Target: DUF1934 domain-containing protein from Lachnospiraceae: MEKDVLISIRGLQYLMDEESGEQEPVEVMTTGSYYKKNGHHFLIYDEATEGFDMMTHNMIKFTENALEVRKRGLIDVHMIFEEDKKNISFYHTPYGMINMGVAATKVRMKETPDQILLKAEYALDINDSYVGDCVIDIEVRPREGGKLNL
Starting binder, a 71-residue minibinder and the first baseline: PPSLTEEDVYFILNLGDVLESARSDSPEMRRIRSVTKRMRRVLAKNPDPDNPEVRSLADEFFRALRRMVSR

Computed backbone of the complex, before any changes:
């Protein structure tokens, strides 16, 4: 059974503070659908493709220790975060092949009847070189109140 | 510098967003963040993905990325 939800995502966008030059993470709020099937949790939401006249369709699939992000639209994106594993994806560009490595060190889910909190911590590699550490935070709440698992 | 499609530009912007999420403080990363921001501003005024300014910014993006990953 699908539920209408509010989804908050932090750690996917940053804004440069022009006065200080420091970047701060952006919390993105959107609406979507949530359901649970065979022990897996699914979030489905659409977003405008900034700068283009089309939509990006998002699916986020997760469990207590894994997170999978799939975007479909102008391009396809598939990122897999499995605790204590490295996942590599490949992208062809006019400037050559890019391989993206995601080495998740923590994937945690806290579920209550009216909220899900999900955190992923990972090291990012580009072309087999470490570039930095990243954090994603996701919060899911019922859109109109009530419970997620009714 | 190669010609760019809508798909190419969108990929570059998404890769820039992923890189911006990384907690890294290097000259190459700062260049990538700056280029990504400038590319969004240029496209907001002129949405043609193959205009000379976007092509120049894409070239800067990948030069910075190559320096960052070639160590």
């Amino acid at each position: 059974m699908e539920k209408d939800v509010l989804i908050s995502i932090r750690g996917l966008q940053y804004l440069m503070d022009e006065e200080s030059g420091e970047q701060e993470p952006v919390e993105v709020m959107t609406t979507g659908s949530y359901y649970k099937k065979n022990g897996h949790h699914f979030l489905i939401y659409d977003e405008a493709t900034e700068g283009f006249d089309m939509m990006t369709h998002n699916m986020i699939k997760f469990t207590e220790n894994a997170l999978e992000v799939r975007k479909r639209g102008l391009i396809d994106v598939h990122m897999i975060f499995e605790e204590d594993k490295k996942n590599i994806s490949f992208y062809h560009t006019p400037y050559g092949m890019i391989n993206m490595g995601v080495a998740a060190t923590k994937v945690r889910m806290k579920e209550t009847p009216d909220q899900i909190l999900l955190k992923a911590e990972y090291a990012l590699d580009i072309n087999d070189s470490y570039v930095g550490d990243c954090v994603i935070d996701i919060e899911v709440r019922p859109r109109e109140g009530g419970k997620l698992n009714l | 510098p190669p010609s760019l499609t809508e798909e190419d530009v969108y990929f570059i912007l998404n890769l820039g967003d992923v890189l911006e999420s990384a907690r890294s403080d290097s000259p190459e990363m700062r260049r990538i963040r700056s280029v990504t921001k400038r590319m969004r501003r240029v496209l907001a005024k002129n949405p043609d993905p193959d205009n000379p300014e976007v092509r120049s910014l894409a070239d800067e993006f990948f030069r910075a990325l190559r320096r960052m990953v070639s160590r």

Everything said here about structure and binding, outcomes included, comes from computational structure prediction and not from measurement; whether any of these designs really binds is unknown.

**Trial 1: K37R**

Lys37 sits on the binder's helix 2, where it packs against the target's Met16. The swap puts arginine there. Is K37R deleterious to binding of the target?

Prediction: No, it is neutral, and the baseline stays as it is. Arg37 packs against the same Met16. The likely reason is that both side chains are long and positively charged, so little changes at this spot.

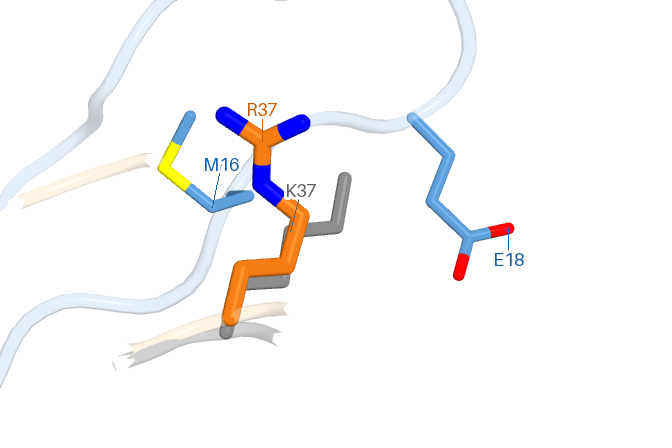
Close-up of K37R, with the old side chain in gray, the new one in orange and the target's Met16 and Glu18 in blue. Only one of the repeated predictions is pictured each time, with dashes for its possible hydrogen bonds; the description keeps to bonds found in a majority of the models.

**Trial 2: Y10F**

Tyr10, on helix 1 of the binder, lies against the target's Thr49, Phe52, Leu74 and Ile75. The swap removes its hydroxyl and keeps the ring. Would swapping the baseline for the Y10F mutant improve our hit against the target?

Prediction: No, it is a lateral change, and the baseline stays. Phe10 meets the same four residues. The hydroxyl makes no modelled hydrogen bond to the target here, which probably explains why losing it costs nothing.

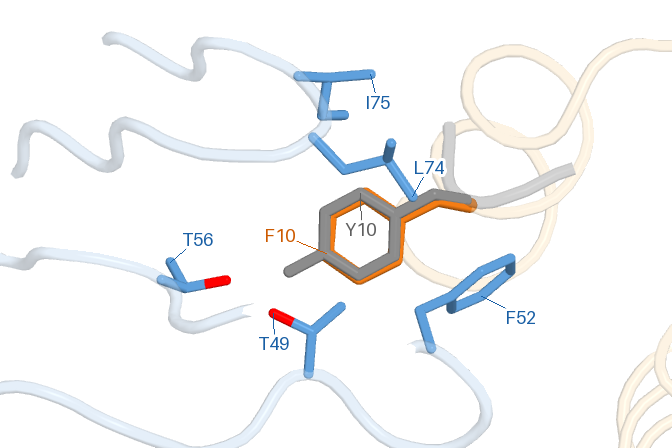
Close-up of Y10F, with the target's Thr49, Phe52, Thr56, Leu74 and Ile75.

**Trial 3: R33E + A58E**

Two binder positions change together. Arg33, on helix 2, packs against the target's Gln23; Ala58, on helix 3, packs against its Tyr95. Both become glutamate. In terms of binding, is the R33E + A58E mutant an improvement or a regression over the baseline?

Prediction: A regression, and a large one; the baseline stays. The model no longer settles on a trustworthy way of docking, so there are no new contacts to read. Perhaps the added negative charges suit this surface poorly, but the pair cannot show which swap does the harm.

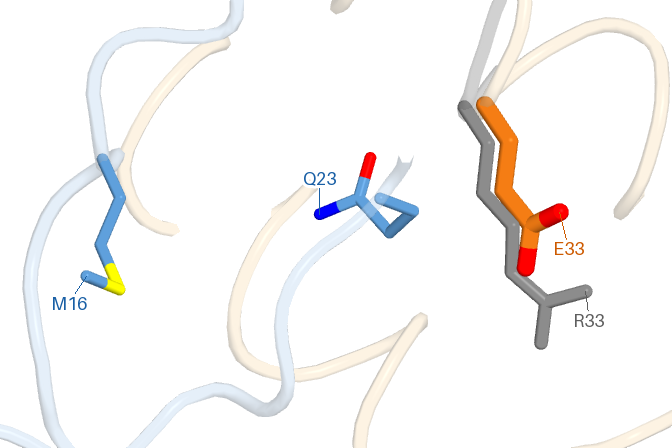
Close-up of R33E, with the target's Met16 and Gln23.

**Trial 4: E20G**

Glu20 is near the end of the binder's helix 1 and packs against the target's Tyr14. The swap removes the whole side chain. If the E20G mutant were made, would it lose grip on the target?

Prediction: No, its grip would tighten, and E20G becomes the new baseline. Gly20 only grazes Tyr14, and elsewhere the binder's Ser24 loses its hydrogen bond to the backbone of the target's Val131. The contacts therefore don't account for the gain. Taking a charged group away from an aromatic ring may help, but that is only an inference.

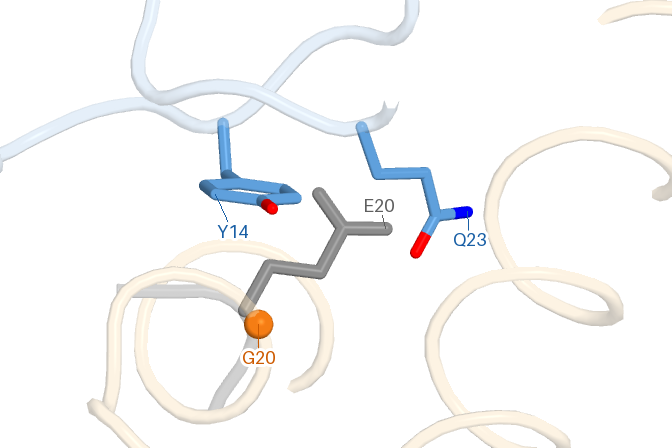
Close-up of E20G, with the target's Tyr14 and Gln23.

**Trial 5: R33Y**

In the current baseline, the binder's Arg33 packs against the target's Tyr14 and Gln23. The swap trades a long, charged side chain for an aromatic one. How would R33Y change the binder's engagement with the target?

Prediction: It leaves engagement unchanged, and the baseline stays. Tyr33 packs against the target's Leu15, Met16 and Glu18, and its side chain hydrogen-bonds to the backbone of Met16. Ala22 of the binder gains a backbone hydrogen bond to Gln23, while Asp17 loses Gln13 and Phe62 loses Thr93. The likely reading is that one set of contacts is exchanged for another of similar worth.

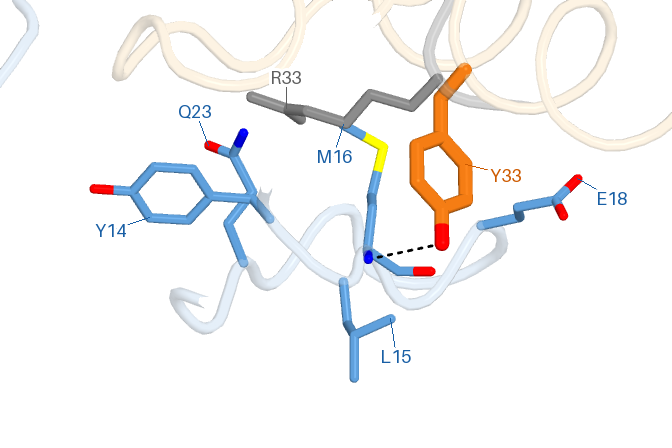
Close-up of R33Y, with the target's Tyr14, Leu15, Met16, Glu18 and Gln23.

**Trial 6: N14W**

Asn14, in the middle of the binder's helix 1, packs against the target's Ile75. The swap replaces a small polar side chain with the largest aromatic one. Describe how the N14W mutant binds the target compared with the baseline.

Prediction: It binds more tightly than the baseline and takes its place. Trp14 reaches Lys71, Ile75, Val77, Met79, Tyr91 and Met100 of the target, while the binder's Phe62 loses Thr93. The probable reason is that a broad hydrophobic side chain suits this mostly hydrophobic patch better than a small polar one.

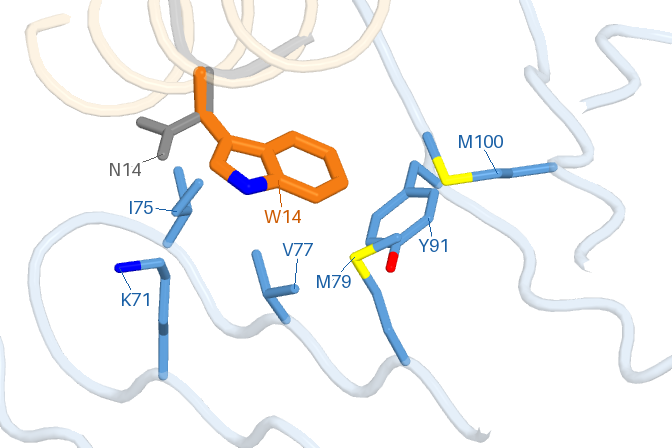
Close-up of N14W, with the target's Lys71, Ile75, Val77, Met79, Tyr91 and Met100.

**Trial 7: G16P**

Gly16 lies within the binder's helix 1 and just brushes the target's Tyr14. The swap brings in proline. Is G16P deleterious to binding of the target?

Prediction: Yes, strongly deleterious; the baseline stays. Pro16 holds no steady contact. Around it, Trp14 loses Lys71 and Met79 and Leu19 loses Val131, though Phe11 gains Ile98, Val18 gains Met100 and Ser21 gains Tyr14. Proline generally fits badly inside a helix, so a disturbed helix 1 is the likely cause.

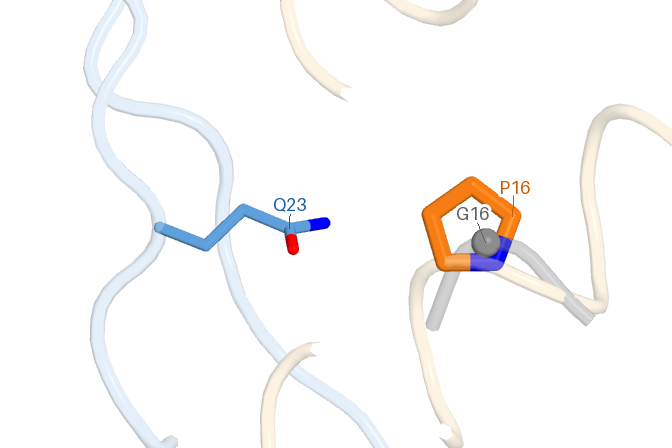
Close-up of G16P, with the target's Gln23.

**Trial 8: E7L + F11L**

Both positions are on the binder's helix 1. Glu7 packs against the target's Leu74, and Phe11 against Ile75, Tyr91 and Thr93. Both become leucine. Would swapping the baseline for the E7L + F11L mutant improve our hit against the target?

Prediction: No, it is a lateral change, and the baseline stays. Leu7 packs against Leu74 and Ile75; Leu11 keeps Ile75 and Tyr91 but not Thr93. Elsewhere, Val18 gains Met100, Arg33 gains Met16 and Phe62 gains Thr93. Position 11 stays hydrophobic, which may be why the change is tolerated, though the pair hides each swap's own effect.

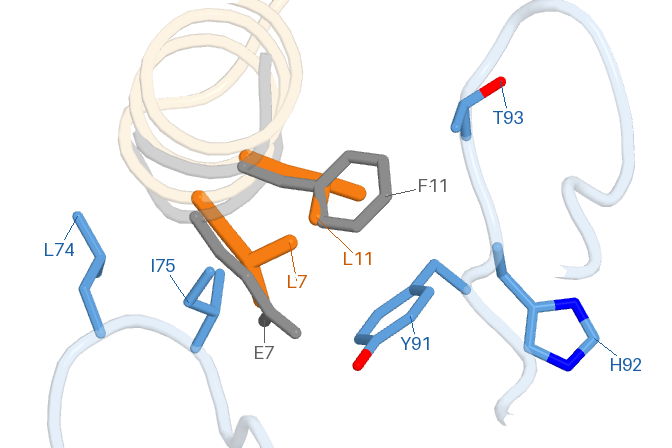
Close-up of E7L + F11L, with the target's Leu74, Ile75, Tyr91, His92 and Thr93.

**Trial 9: R23K**

Arg23 is in the loop after the binder's helix 1. It pairs backbone to backbone with the target's Asp133 and also packs against it. In terms of binding, is the R23K mutant an improvement or a regression over the baseline?

Prediction: Neither; it performs on par, and the baseline stays. Lys23 keeps both the backbone pairing and the packing. The swap also preserves the positive charge beside an acidic residue, which probably explains the tie.

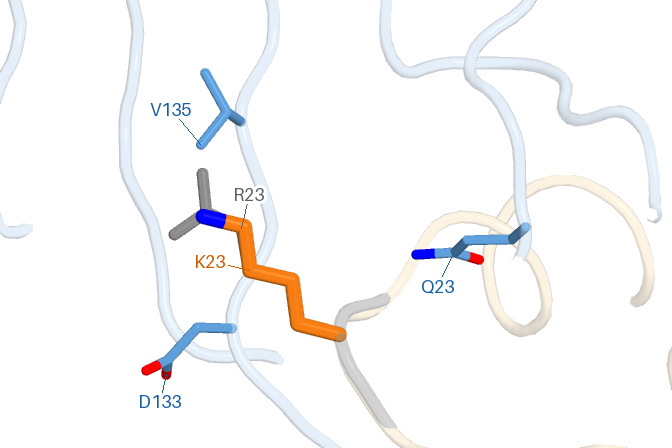
Close-up of R23K, with the target's Gln23, Asp133 and Val135.

**Trial 10: I32W + R33S**

These neighbors are on the binder's helix 2. Ile32 just brushes the target's Tyr14. Arg33 packs against Tyr14 and Gln23, with a backbone hydrogen bond to Tyr14 and a side-chain one to Gln23. If the I32W + R33S mutant were made, would it lose grip on the target?

Prediction: Yes, its grip would loosen; the baseline stays. Trp32 finds no steady contact, and Ser33 only skims Met16 and Gln23. Farther off, Arg40 loses its packing and salt bridge with Glu50, and Trp14 loses Met79; Met29 gains Val131, Phe62 gains Thr93 and Val69 gains Asn127. Serine is probably too short to replace arginine's contacts, but the swaps are not separated.

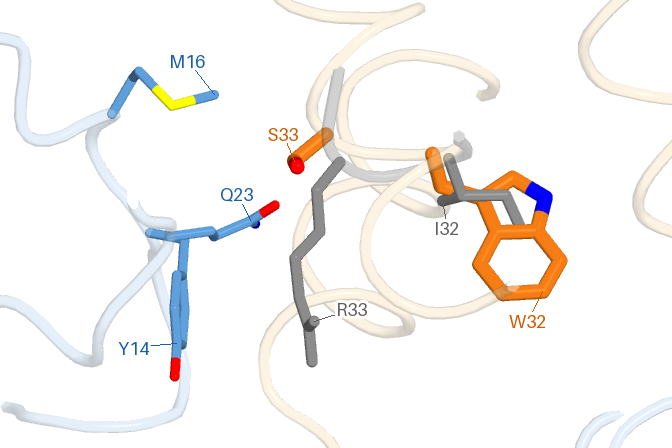
Close-up of I32W + R33S, with the target's Tyr14, Met16 and Gln23.

**Trial 11: V18F + R23T**

Val18, on the binder's helix 1, packs against the target's Leu124. Arg23, in the loop beyond, pairs with and packs against Asp133. How would V18F + R23T change the binder's engagement with the target?

Prediction: It weakens engagement, and the baseline stays. Yet Phe18 touches more of the target: Met79, Met100, Tyr122 and Leu124. Thr23 keeps the old contacts and adds a side-chain hydrogen bond to Asp133's backbone. Ser24 regains its bond to Val131's backbone and Phe62 gains Thr93, while Leu19 loses Val131 and Arg33 loses its hydrogen bonds to Tyr14 and Gln23. The contacts give no clear explanation, and neither swap can be blamed alone.

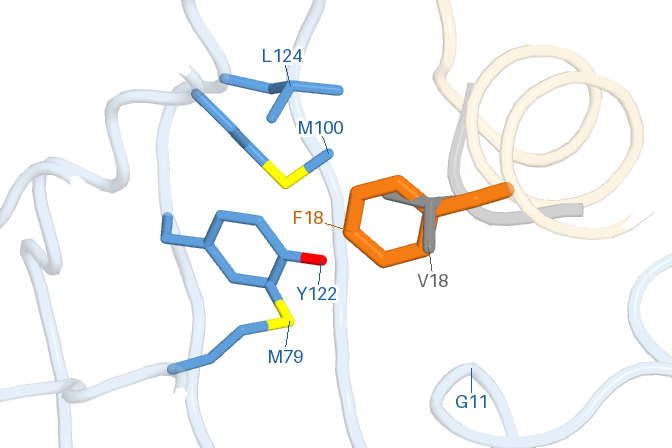
Close-up of V18F, with the target's Gly11, Met79, Met100, Tyr122 and Leu124.

**Trial 12: D17E + F62Y**

Asp17, on the binder's helix 1, packs against the target's Gln13. Phe62, on helix 3, packs against Tyr95. Describe how the D17E + F62Y mutant binds the target compared with the baseline.

Prediction: It binds just as the baseline does, so the baseline stays. Glu17 keeps Gln13 and adds a side-chain hydrogen bond to Tyr14's backbone; Tyr62 packs against Thr93 and Tyr95. Leu4 gains Pro94 and Ser21 gains Tyr14, while Arg33 loses Tyr14. The swaps conserve charge at 17 and aromaticity at 62, a likely reason for the small effect.

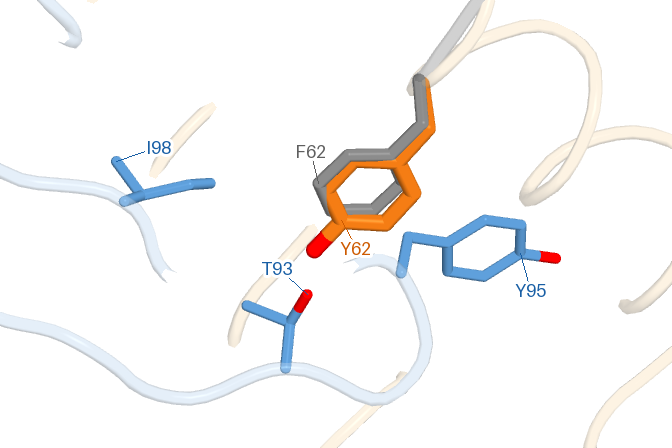
Close-up of F62Y, with the target's Thr93, Tyr95 and Ile98.

**Trial 13: F11L**

Here one swap from an earlier pair is tried alone. The binder's Phe11 packs against the target's Ile75, Tyr91 and Thr93. Is F11L deleterious to binding of the target?

Prediction: No, it is neutral, and the baseline stays. Leu11 keeps all three contacts. Leu4 gains Pro94, Tyr10 gains a hydrogen bond to Thr56 and Val18 gains Met100, while Arg33 loses its hydrogen bond to Gln23. Either hydrophobic side chain seems to serve here.

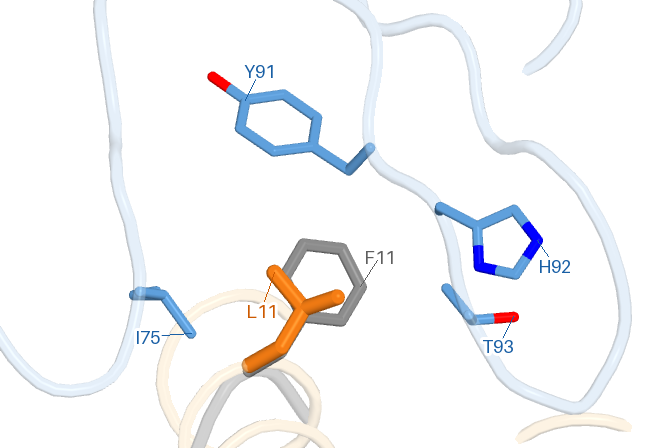
Close-up of F11L, with the target's Ile75, Tyr91, His92 and Thr93.

**Trial 14: Y10V + L19V**

Both positions are on the binder's helix 1. Tyr10 packs against the target's Thr49, Leu74 and Ile75; Leu19 packs against Ile126 and Val131. Both become valine. Would swapping the baseline for the Y10V + L19V mutant improve our hit against the target?

Prediction: Yes, an improvement, and this mutant becomes the new baseline. Val10 touches Thr49, Phe52, Leu74 and Ile75; Val19 keeps only Ile126. Leu4 gains Pro94, Phe11 gains Val77 and Gly16 gains a backbone hydrogen bond to Tyr14, while Arg33 loses its hydrogen bonds to Tyr14 and Gln23. Smaller hydrophobic side chains may fit better here, but the credit cannot be divided.

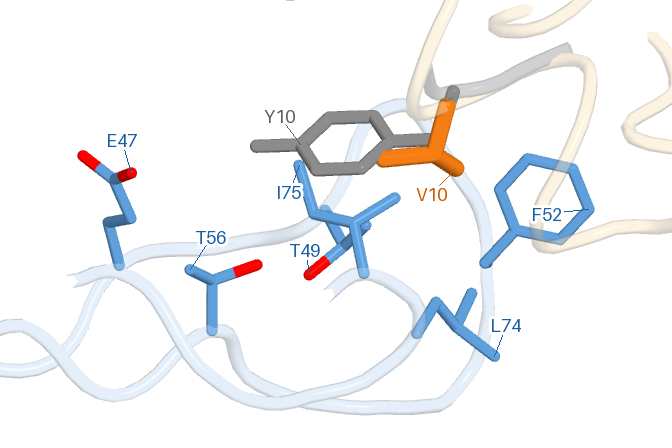
Close-up of Y10V, with the target's Glu47, Thr49, Phe52, Thr56, Leu74 and Ile75.

**Trial 15: R55K**

Arg55, on the binder's helix 3, comes only marginally near the target's Tyr95. In terms of binding, is the R55K mutant an improvement or a regression over the baseline?

Prediction: Neither; it performs on par, and the baseline stays. Lys55 is just as marginal. With the charge kept and so little contact to alter, a tie is unsurprising.

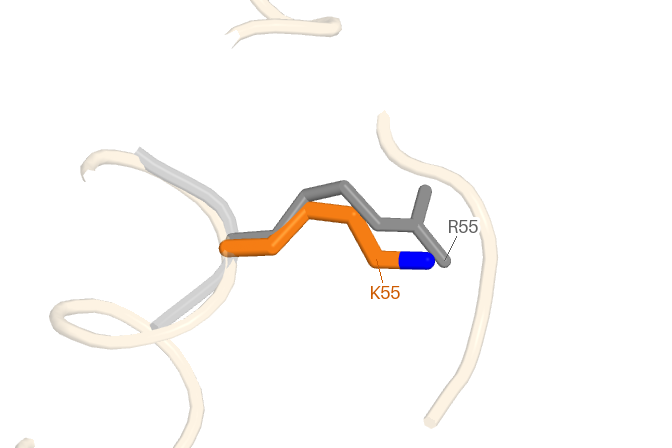
Close-up of R55K, where no target residue is close enough to be drawn.

**Trial 16: G20A + A58L**

Gly20, on the binder's helix 1, skims the target's Tyr14 and Gln23. Ala58, on helix 3, packs against Tyr95. Both side chains grow. If the G20A + A58L mutant were made, would it lose grip on the target?

Prediction: Yes, its grip would loosen; the baseline stays. Ala20 now packs against Tyr14, and Leu58 still meets Tyr95. However, Pro2 loses Tyr95, Glu6 loses Leu74 and Gly16 loses its backbone hydrogen bond to Tyr14. The added bulk may push neighboring contacts aside, though which swap matters is unresolved.

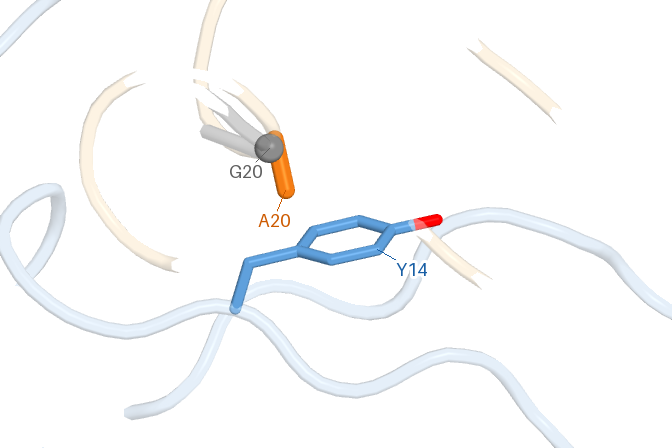
Close-up of G20A, with the target's Tyr14.

**Trial 17: A22Y**

Ala22, in the loop after the binder's helix 1, packs against the target's Gly132. The swap puts a large aromatic side chain in its place. How would A22Y change the binder's engagement with the target?

Prediction: It weakens engagement greatly, and the baseline stays. Tyr22 gathers many contacts, packing against Leu124, Val131, Gly132, Asp133 and Cys134 and hydrogen-bonding to Tyr122. Ser21 gains Tyr14 and Arg33 regains its hydrogen bond to Gln23. Meanwhile Phe11 loses Val77, Val18 loses Met79 and Gly16 loses its hydrogen bond to Tyr14. The ring is probably too big for this spot and disturbs helix 1's fit.

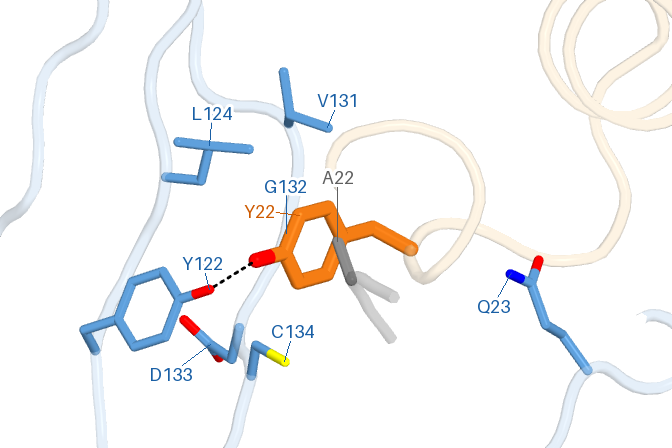
Close-up of A22Y, with the target's Gln23, Tyr122, Leu124, Val131, Gly132, Asp133 and Cys134.

**The best design**

The best design is the baseline set by Y10V + L19V, which also carries E20G and N14W. It is predicted to be far better than the starting binder.
Final sequence: PPSLTEEDVVFILWLGDVVGSARSDSPEMRRIRSVTKRMRRVLAKNPDPDNPEVRSLADEFFRALRRMVSR

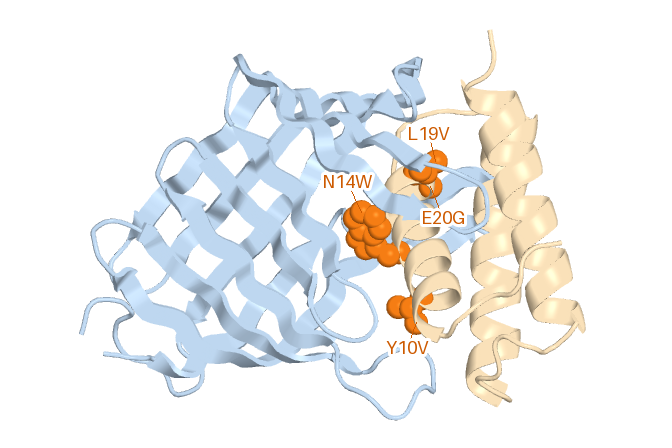
The whole final complex, with the target in pale blue, the binder in pale orange and the side chains that differ from the start as orange spheres.

**What this target wants from a binder**

The predictions favor a hydrophobic face on helix 1. Position 14 is the clearest case: tryptophan there covers the target's patch around Ile75, Val77, Met79, Tyr91 and Met100. Position 11 accepts phenylalanine or leucine. Valine at 10 and 19 is favored as a pair, while tyrosine and phenylalanine tie at 10.

Near the target's Tyr14 and Gly132, small residues do best: glycine at 16 and 20, alanine at 22. Avoid proline at 16, glutamate at 20 and tyrosine at 22. Alanine at 20 and leucine at 58 are doubtful, having failed only together.

On helix 2, position 33 takes arginine or tyrosine; glutamate and serine appear only in losing pairs, so caution is fair. Positive charge at 37, 40 and 41 suits the target's Glu18 and Glu50, with which the final model forms salt bridges. In the loop, arginine and lysine tie at 23, beside Asp133.

On helix 3, an aromatic residue at 62 suits the area around Thr93 and Tyr95, and Asp59 and Val69 add hydrogen bonds to Tyr95 and Ser129.

The broadest lesson is that more contacts do not guarantee a better prediction: A22Y gains many and still falls far behind.